The target is a DUF192 domain-containing protein from Alphaproteobacteria.

Target sequence: MNWKSCCTNWAFCFSWLVIGTCSLGQVHAEDIAYENSEIWIESAAGQHHFVVEIANTHTQRQRGLMFRRELPRNTGMLFNFGKETRLAMWMKNTFIPLDMLFVNKHGTIHRIVENTTPLSLKTIPAGAPTMVVIEFNAGVTRQSGIRPGDRVIHKIFDVD

Starting minibinder: QDDFDFEAYLDDNADPDQNGYDINDPDFTEEDRQELIEDIKEALEEDPDDEYAKFMLKKLEQM

A model of the two together, with the target as the first chain:
């Protein structure tokens, strides 16, 4: 059954549907959504499990963790650039101090920057070709014993 | 101790990203470029010796 048959007046429907539609009044105002995934990090101290939000698109990566007031325990964000590139991160609009992990296409962490300064625009270059950046709460990598050279396990990395 | 070779790292053929900006992305607009220029200038006020920021500013202004 076509709902158009119930709405015969353009001006009347215009005033109701265009201005006050439920889709325009989204309560969360969440203009960016992220999918969760699981990762493991192998270290000399053992294997560590995290749940991360995946930032796959330009818009998702641009927002990142900006404006977040907290990260739940054992969670973070994985920024997927899809290819190795020469990148830098910063703490623009980011309230939570972070540990940043720079990861190559093979899943090897080649640099960790601990305890970043909230709201700083000072750039944090990856220092080597990087496909993924992972961000956790500050202190996570030290408490877990995660170090450069450790391997991130997820299907987005080359398995060979 | 800044023996890190930014010039070798940031080679002119590099595709640098800054916090999710990909300047070669079709969705990267002139407004995005201007916003990034202003943010990089602010970064240089915070740390005038930020070599990555200097490189990025030069690249963005040449676009």
């Amino acid at each position: 059954m076509n709902w158009k048959s119930c709405c015969t007046n353009w001006a009347f429907c215009f005033s109701w549907l265009v201005i006050g539609t439920c889709s325009l009044g989204q309560v969360h105002a969440e203009d960016i959504a992220y999918e969760n995934s699981e990762i493991w990090i192998e270290s000399a101290a053992g294997q560590h499990h995290f749940v991360v939000e995946i930032a796959n698109t330009h818009t998702q990566r641009q927002r990142g963790l900006m404006f977040r007031r907290e990260l739940p325990r054992n969670t973070g964000m994985l920024f997927n650039f899809g290819k190795e590139t020469r990148l830098a991160m910063w703490m623009k609009n980011t309230f939570i101090p972070l540990d940043m992990l720079f990861v190559n296409k093979h899943g090897t962490i080649h640099r960790i920057v601990e305890n970043t300064t909230p709201l700083s625009l000072k750039t944090i270059p990856a220092g080597a070709p990087t496909m993924v950046v992972i961000e956790f709460n500050a202190g996570v990598t030290r408490q877990s014993g995660i170090r450069p050279g450790d391997r991130v396990i997820h299907k987005i990395f080359d398995v060979d | 101790q800044d023996d890190f070779d930014f010039e070798a790292y940031l080679d002119d053929n590099a595709d640098p990203d800054q916090n999710g900006y990909d300047i070669n992305d079709p969705d990267f607009t002139e407004e995005d470029r201007q916003e990034l220029i202003e943010d990089i200038k602010e970064a240089l006020e915070e740390d005038p010796d930020d070599e990555y920021a200097k490189f990025m500013l030069k690249k963005l202004e040449q676009m």

All structures and binding outcomes here are computed predictions, and none has been tested by experiment.

The first trial tries Tyr21Met and Tyr52Asn on the starting design, the initial reference; predicted binding drops. In the reference, the binder's loop residue Tyr21 packs against and hydrogen-bonds to the target's Gln62, while Tyr52, in the third helix, rests on the target's Leu87, Ala88 and Thr123. The variant cannot be placed reliably on the target. Losing either ring could be responsible.

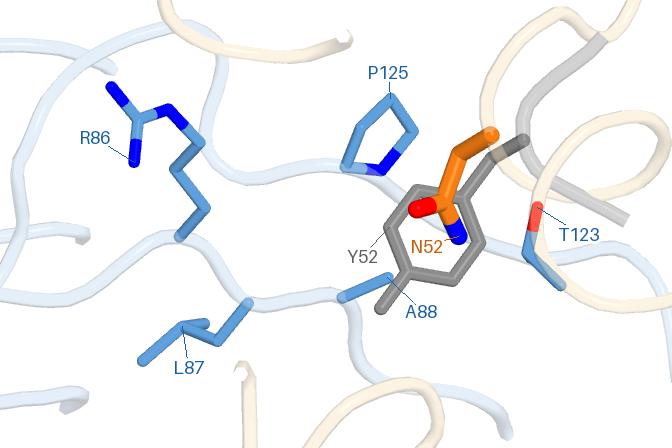
Tyr52Asn near the target's Leu87, Ala88 and Thr123, with the old side chain gray, the new one orange and target residues blue. In every panel, a dashed line is a polar contact in that particular model; some don't hold up in repeat predictions, and the text doesn't count them.

With Asp17Phe and Gln18Tyr, the modelled interaction keeps roughly the strength of the reference. Both sit in the loop after the binder's first helix. Phe17 packs against the target's Phe81, Lys83, Thr85 and Leu87, but loses the backbone hydrogen bond to Arg86. Tyr18 stays on the target's Trp90 and adds a hydrogen bond to Thr123. Elsewhere, binder Gly20 and Ile40 lose contacts, so gains and losses may cancel.

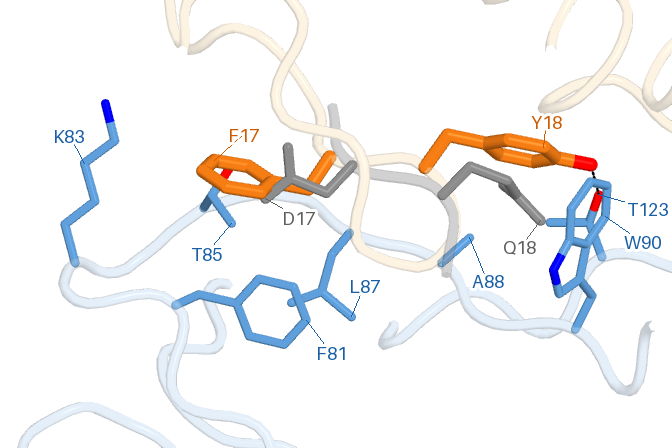
Asp17Phe and Gln18Tyr with the target's Phe81, Leu87, Trp90 and Thr123.

The next pair, Gln18Leu and Tyr52Glu, greatly improves predicted binding. Where Gln18 touches only the target's Trp90, leucine lies across Ala88, Met89 and Trp90, a nonpolar patch suited to a greasy side chain. Glu52 gives up the tyrosine's packing for a salt bridge to the target's Arg86 and a contact with Pro125. Better burial and charge pairing are both plausible causes, and the trial does not separate them. This variant becomes the reference.

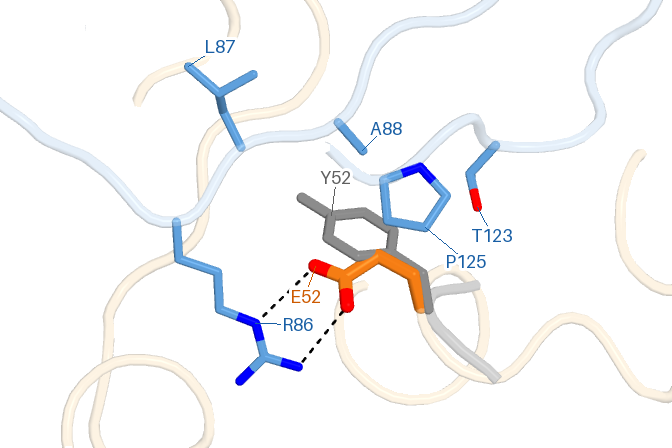
Tyr52Glu with the target's Arg86, Leu87, Ala88, Thr123 and Pro125.

After Asn19Gly and Phe55Tyr, the computed affinity is about the same. The binder's loop residue Asn19 hydrogen-bonds to the target backbone at Arg61, Gln62, Ala88 and Trp90; glycine keeps only the backbone link to Ala88. In the third helix, Tyr55 adds a hydrogen bond to the phenylalanine's packing on the target's Arg86. Either the asparagine's network is worth little or other gains offset its loss. The reference stays.

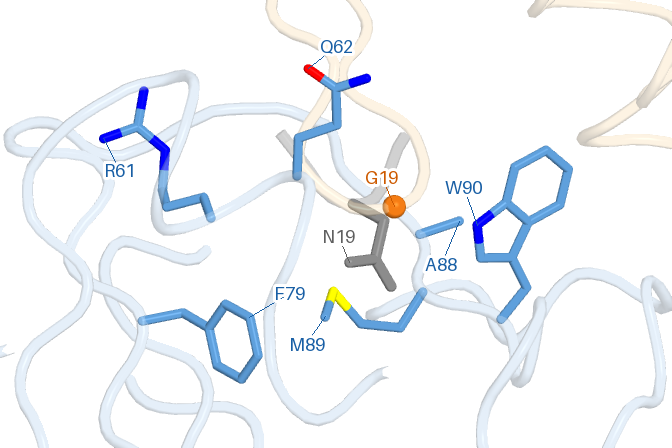
Asn19Gly with the target's Arg61, Gln62, Ala88, Met89 and Trp90.

Applied to this binder, Tyr9Glu and Gly20Thr are predicted to be highly detrimental, and no dependable pose emerges. In the reference, Tyr9 of the first helix packs on the target's Arg86, Gly127 and Ala128, and the backbone of binder Gly20 hydrogen-bonds to the target's Gln62. Glutamate lacks the ring's broad surface, while a branched threonine may restrict a loop shape that glycine allows.

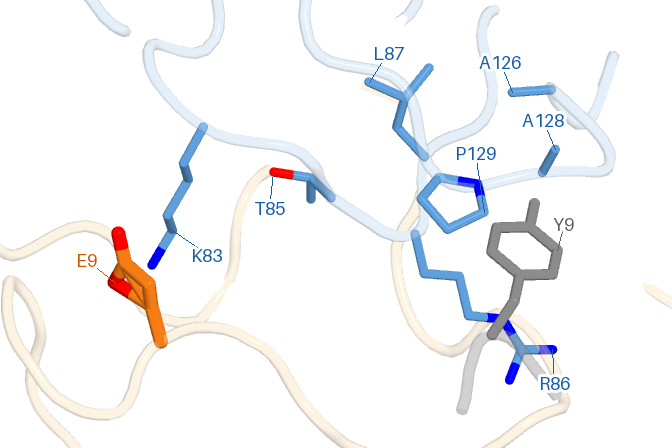
Tyr9Glu, laid onto the earlier pose, near the target's Arg86, Ala128 and Pro129.

Trying Asn19Leu with Glu35Gln makes modelled binding fall sharply. Leu19 packs on the target's Ala88, Met89 and Trp90 but makes no hydrogen bonds, and binder Leu18 loses its hold on the latter two residues. Glycine is tolerated at 19, so crowding is a likelier problem than the missing amide. Gln35, in the second helix, also forfeits a salt bridge to the target's Lys92, which may contribute.

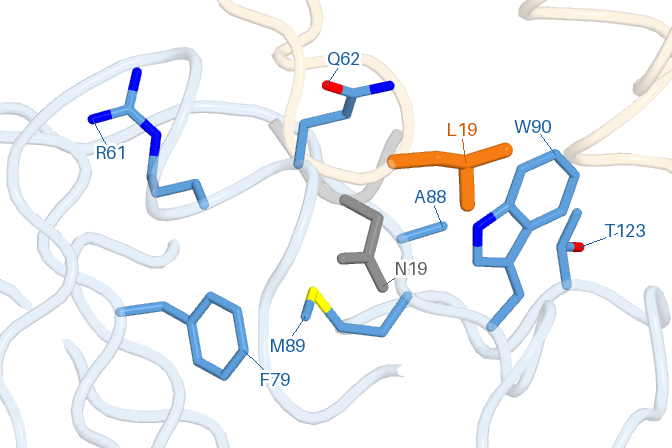
Asn19Leu with the target's Ala88, Met89 and Trp90.

With Phe4Tyr, Gly20Ala and Glu52Arg, the predicted interaction loses much of its strength, and the binder has no reliable placement. Phe4, near the binder's N-terminus, packs on the target's Ala128 in the reference and receives only a hydroxyl. Arg52, however, would put a positive charge where glutamate pairs with the target's Arg86. This is also another loss involving Gly20, though again in company with other mutations.

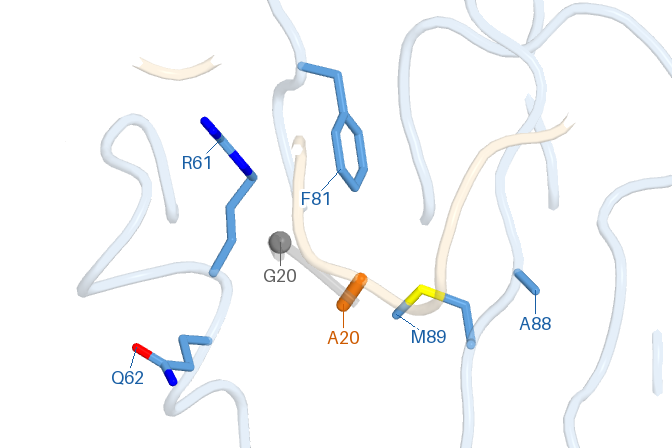
Gly20Ala near the target's Arg61, Gln62, Ala88 and Met89.

The combination of Asp17Val and Asn19Gly improves computed binding. Val17 keeps the backbone hydrogen bonds to the target's Arg86 and Ala88 and extends its packing from Phe81 to Thr85 and Leu87. Valine favors an extended backbone and suits these largely nonpolar neighbors better than a carboxylate. Gly19 retains its bond to the target's Ala88, and binder Asp25 gains a salt bridge to the target's Arg61. Since Asn19Gly gives no gain alongside Phe55Tyr, valine is the likelier contributor, though it is not tested alone. Both mutations enter the reference.

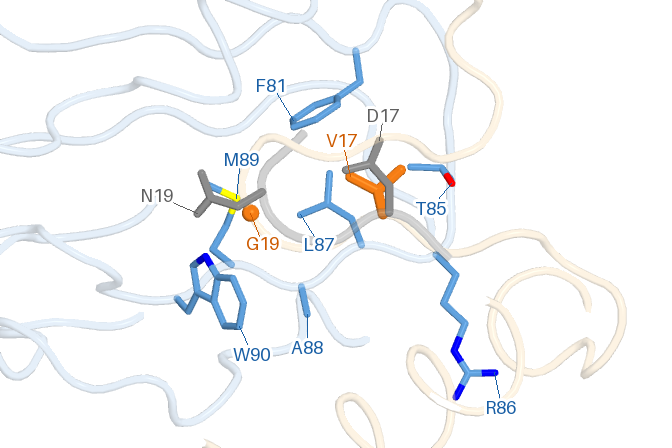
Asp17Val and Asn19Gly with the target's Phe81 and Thr85 through Trp90.

After Tyr9His and Val17Lys, the predicted affinity is lower. Lys17 preserves valine's contacts and adds a hydrogen bond to the target's Thr85. His9 loses the tyrosine's packing on the target's Arg86 and Gly127 and only grazes Pro129. The contacts point toward position 9, although lysine's charge could also be costly beside nonpolar residues.

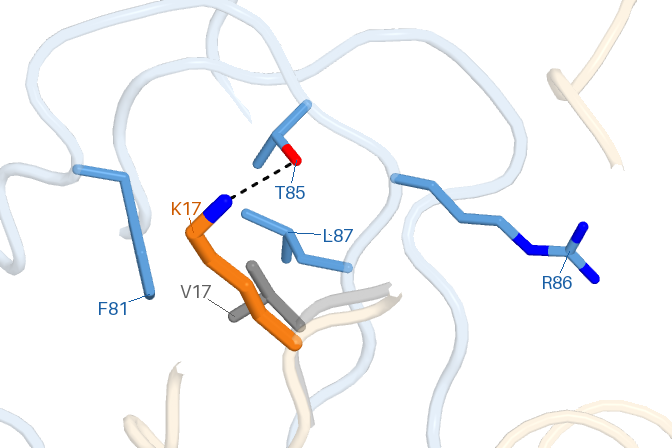
Val17Lys with the target's Phe81, Thr85, Arg86 and Leu87.

Together, Tyr9Gln, Asp47Asn and Asp50Asn are predicted to be very damaging. Gln9, like histidine, scarcely reaches the target. The two aspartates lie in the loop between the binder's second and third helices. Asn47 loses the salt bridge to the target's Lys122, and Asn50 keeps one hydrogen bond to Thr123 but loses the packing and the bond to its backbone. Two separate parts of the interface thus appear to loosen at once.

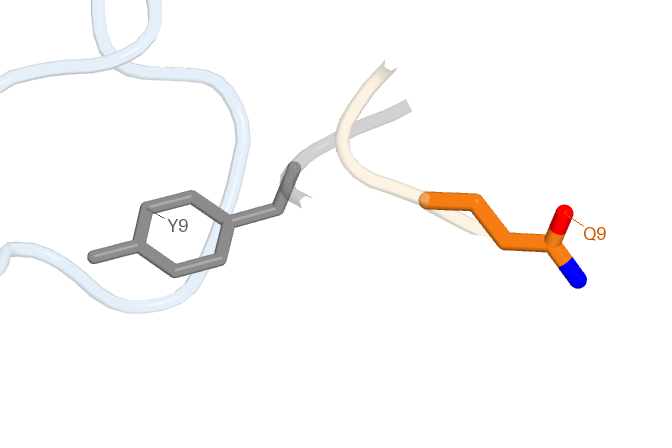
Tyr9Gln, with the old binder laid onto the new pose and no target residue close enough to draw.

The next trial tries Phe6Leu, Ile40Thr and Phe55Tyr; binding rises in the model. Position 6, in the first helix, makes no lasting target contact with either side chain, and Thr40, in the second, gives up packing on the target's Trp90. Tyr55 stays against the target's Arg86 and adds a hydrogen bond, while binder Phe4 gains packing on the target's Glu84 and Thr85. The hydroxyl is an appealing explanation, but Phe55Tyr is also part of an earlier neutral pair, so the cause remains uncertain. All three mutations join the reference.

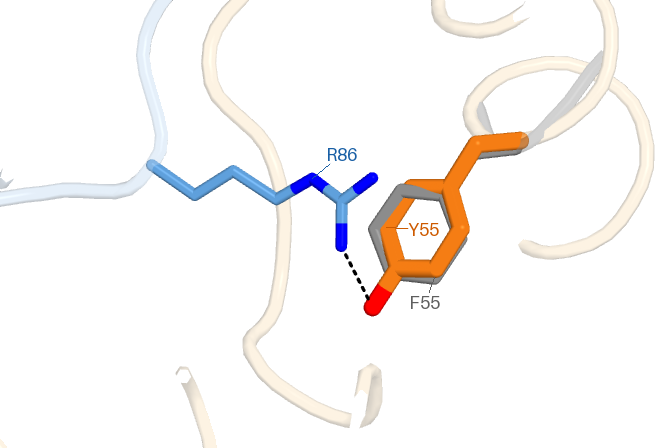
Phe55Tyr beside the target's Arg86.

With Asp47Asn and Tyr55Ser, the modelled interaction loses strength against the reference. Asn47 touches the target's Lys122 but cannot form a salt bridge. Ser55 still hydrogen-bonds to the target's Arg86 but no longer packs against it. Keeping a polar group at each position is apparently not enough; the charge, the ring or both seem to matter.

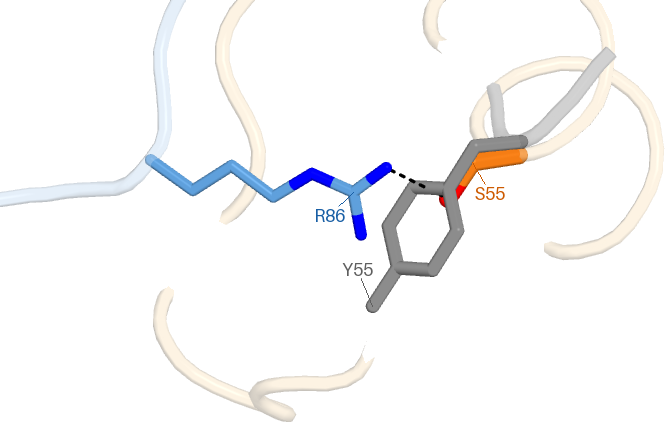
Tyr55Ser beside the target's Arg86.

The pairing of Phe4Trp and Asp32Leu impairs predicted binding. The larger Trp4 loses phenylalanine's contacts with the target's Glu84, Thr85 and Pro129. In the second helix, Leu32 cannot reproduce the aspartate's hydrogen bond to the target's His58 and merely brushes His58 and Gln62. Binder Asp12 also loses its salt bridge to the target's Arg86. Either mutation could account for the decline.

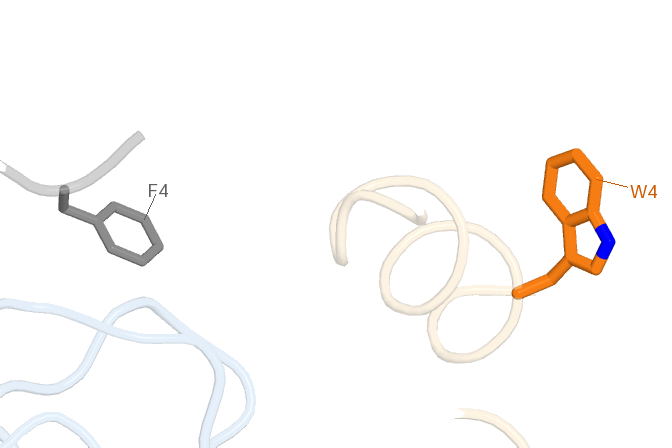
Phe4Trp, with the old binder laid onto the new pose and no target residue within drawing range.

After Asp47Glu and Asp50Asn, the computed affinity is much lower. Glu47 keeps the negative charge yet loses the salt bridge, instead packing on the target's Lys122 and hydrogen-bonding to the Thr123 backbone. Asn50 again retains just one hydrogen bond to that threonine. Both variants containing Asn50 fall steeply, whereas Asn47 without it accompanies a smaller loss. This suggests that Asp50 is especially important and that side-chain length matters at 47.

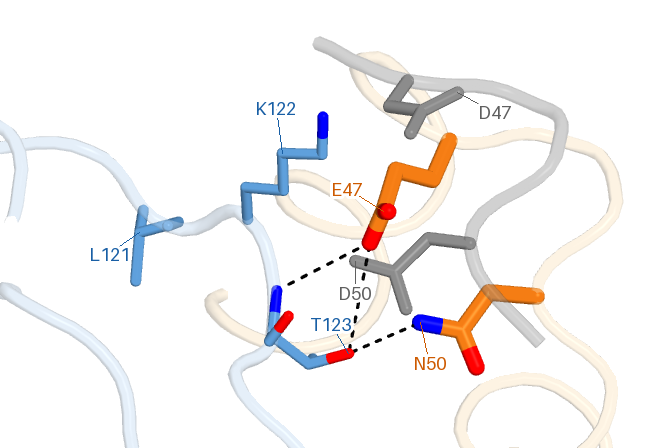
Asp47Glu and Asp50Asn with the target's Leu121, Lys122 and Thr123.

Applied together, Val17Phe, Glu42Arg and Ala43Pro are predicted to be strongly detrimental. Phe17 keeps all of valine's contacts and is tolerated in an earlier trial, so suspicion falls on the binder's second helix. There Arg42 nearly loses touch with the target's Leu121. Pro43 still packs on that leucine, but proline lacks the backbone amide hydrogen a helix needs and may distort it.

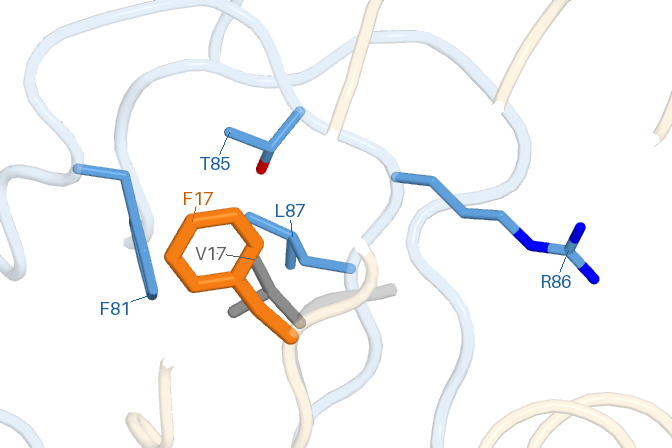
Val17Phe with the target's Phe81, Thr85, Arg86 and Leu87.

Trying Phe4Glu, Asp12Glu and Lys54Arg leaves modelled binding about steady. Glu4 abandons the packing on the target's Glu84, Thr85 and Pro129, Glu12 loses the salt bridge to Arg86, and position 54 has no persistent target contact before or after. Binder Tyr55 also loses its hydrogen bond. These interactions may be dispensable, or offset by new ones, such as binder Tyr9 bonding to the target's Gly127 backbone.

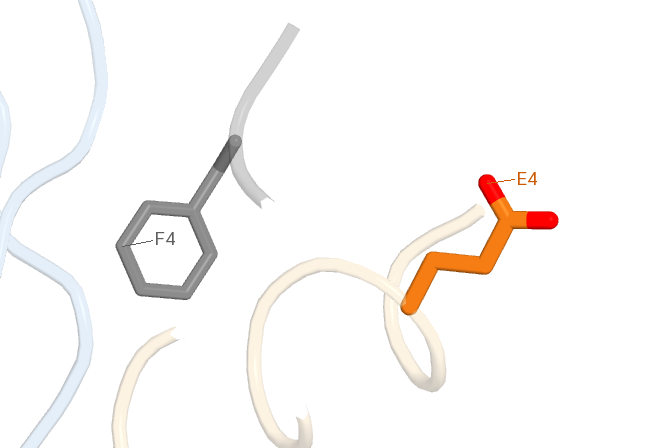
Phe4Glu, with the old binder laid onto the new pose and no target residue near enough to show.

With Phe4Glu and Glu45Lys, the predicted interaction keeps about the strength of the reference. Glu4 again makes no stable target contact, and neither residue at 45, in the second helix, does so. Binder Asp12 and Tyr55 lose their polar links to the target's Arg86, this time with nothing gained. Those links and the Phe4 packing therefore look nonessential, which makes Asp32Leu the stronger suspect in the earlier Phe4Trp variant.

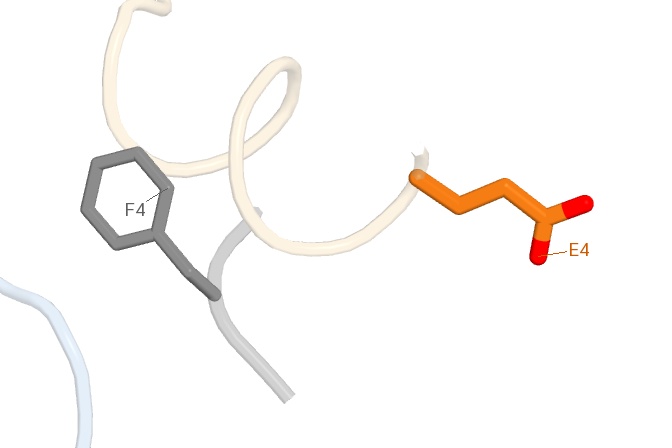
Phe4Glu, with the old binder laid onto the new pose and no target residue in range.

The best design is the last reference, carrying Phe6Leu, Asp17Val, Gln18Leu, Asn19Gly, Ile40Thr, Tyr52Glu and Phe55Tyr. Its interface is confidently modelled, and it is predicted to bind far better than the start.

Final sequence: QDDFDLEAYLDDNADPVLGGYDINDPDFTEEDRQELIEDTKEALEEDPDDEEAKYMLKKLEQM

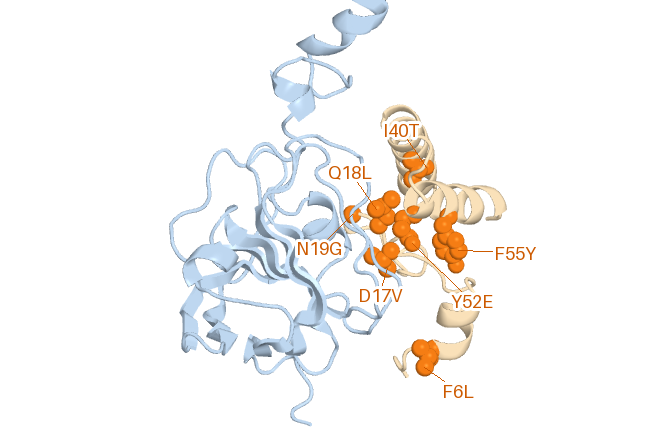
The final complex, with the target pale blue, the binder pale orange and side chains that differ from the start as orange spheres.

For this target, the predictions favor a binder loop that pairs its backbone with the target's Arg86 and Ala88. The preferred side chains are valine at binder position 17 against the target's Phe81 and Leu87, leucine at 18 across Met89 and Trp90, and glycine at 19 and 20. Around the target's Arg86, they favor tyrosine at binder position 9, glutamate at 52 and an aromatic ring at 55. Acidic residues suit the remaining polar sites: binder Asp47 and Asp50 at the target's Lys122 and Thr123, Glu35 and Asp39 at Lys92, and Asp32 at His58.

Binder positions 4, 12, 45 and 54 appear more forgiving. The predictions argue against replacing Tyr9 with a smaller polar residue, crowding 19 or 20, putting proline in the second helix, placing a positive charge at 52, or altering Asp47 and Asp50 even conservatively. Each of these preferences is inferred from mutations made in combination.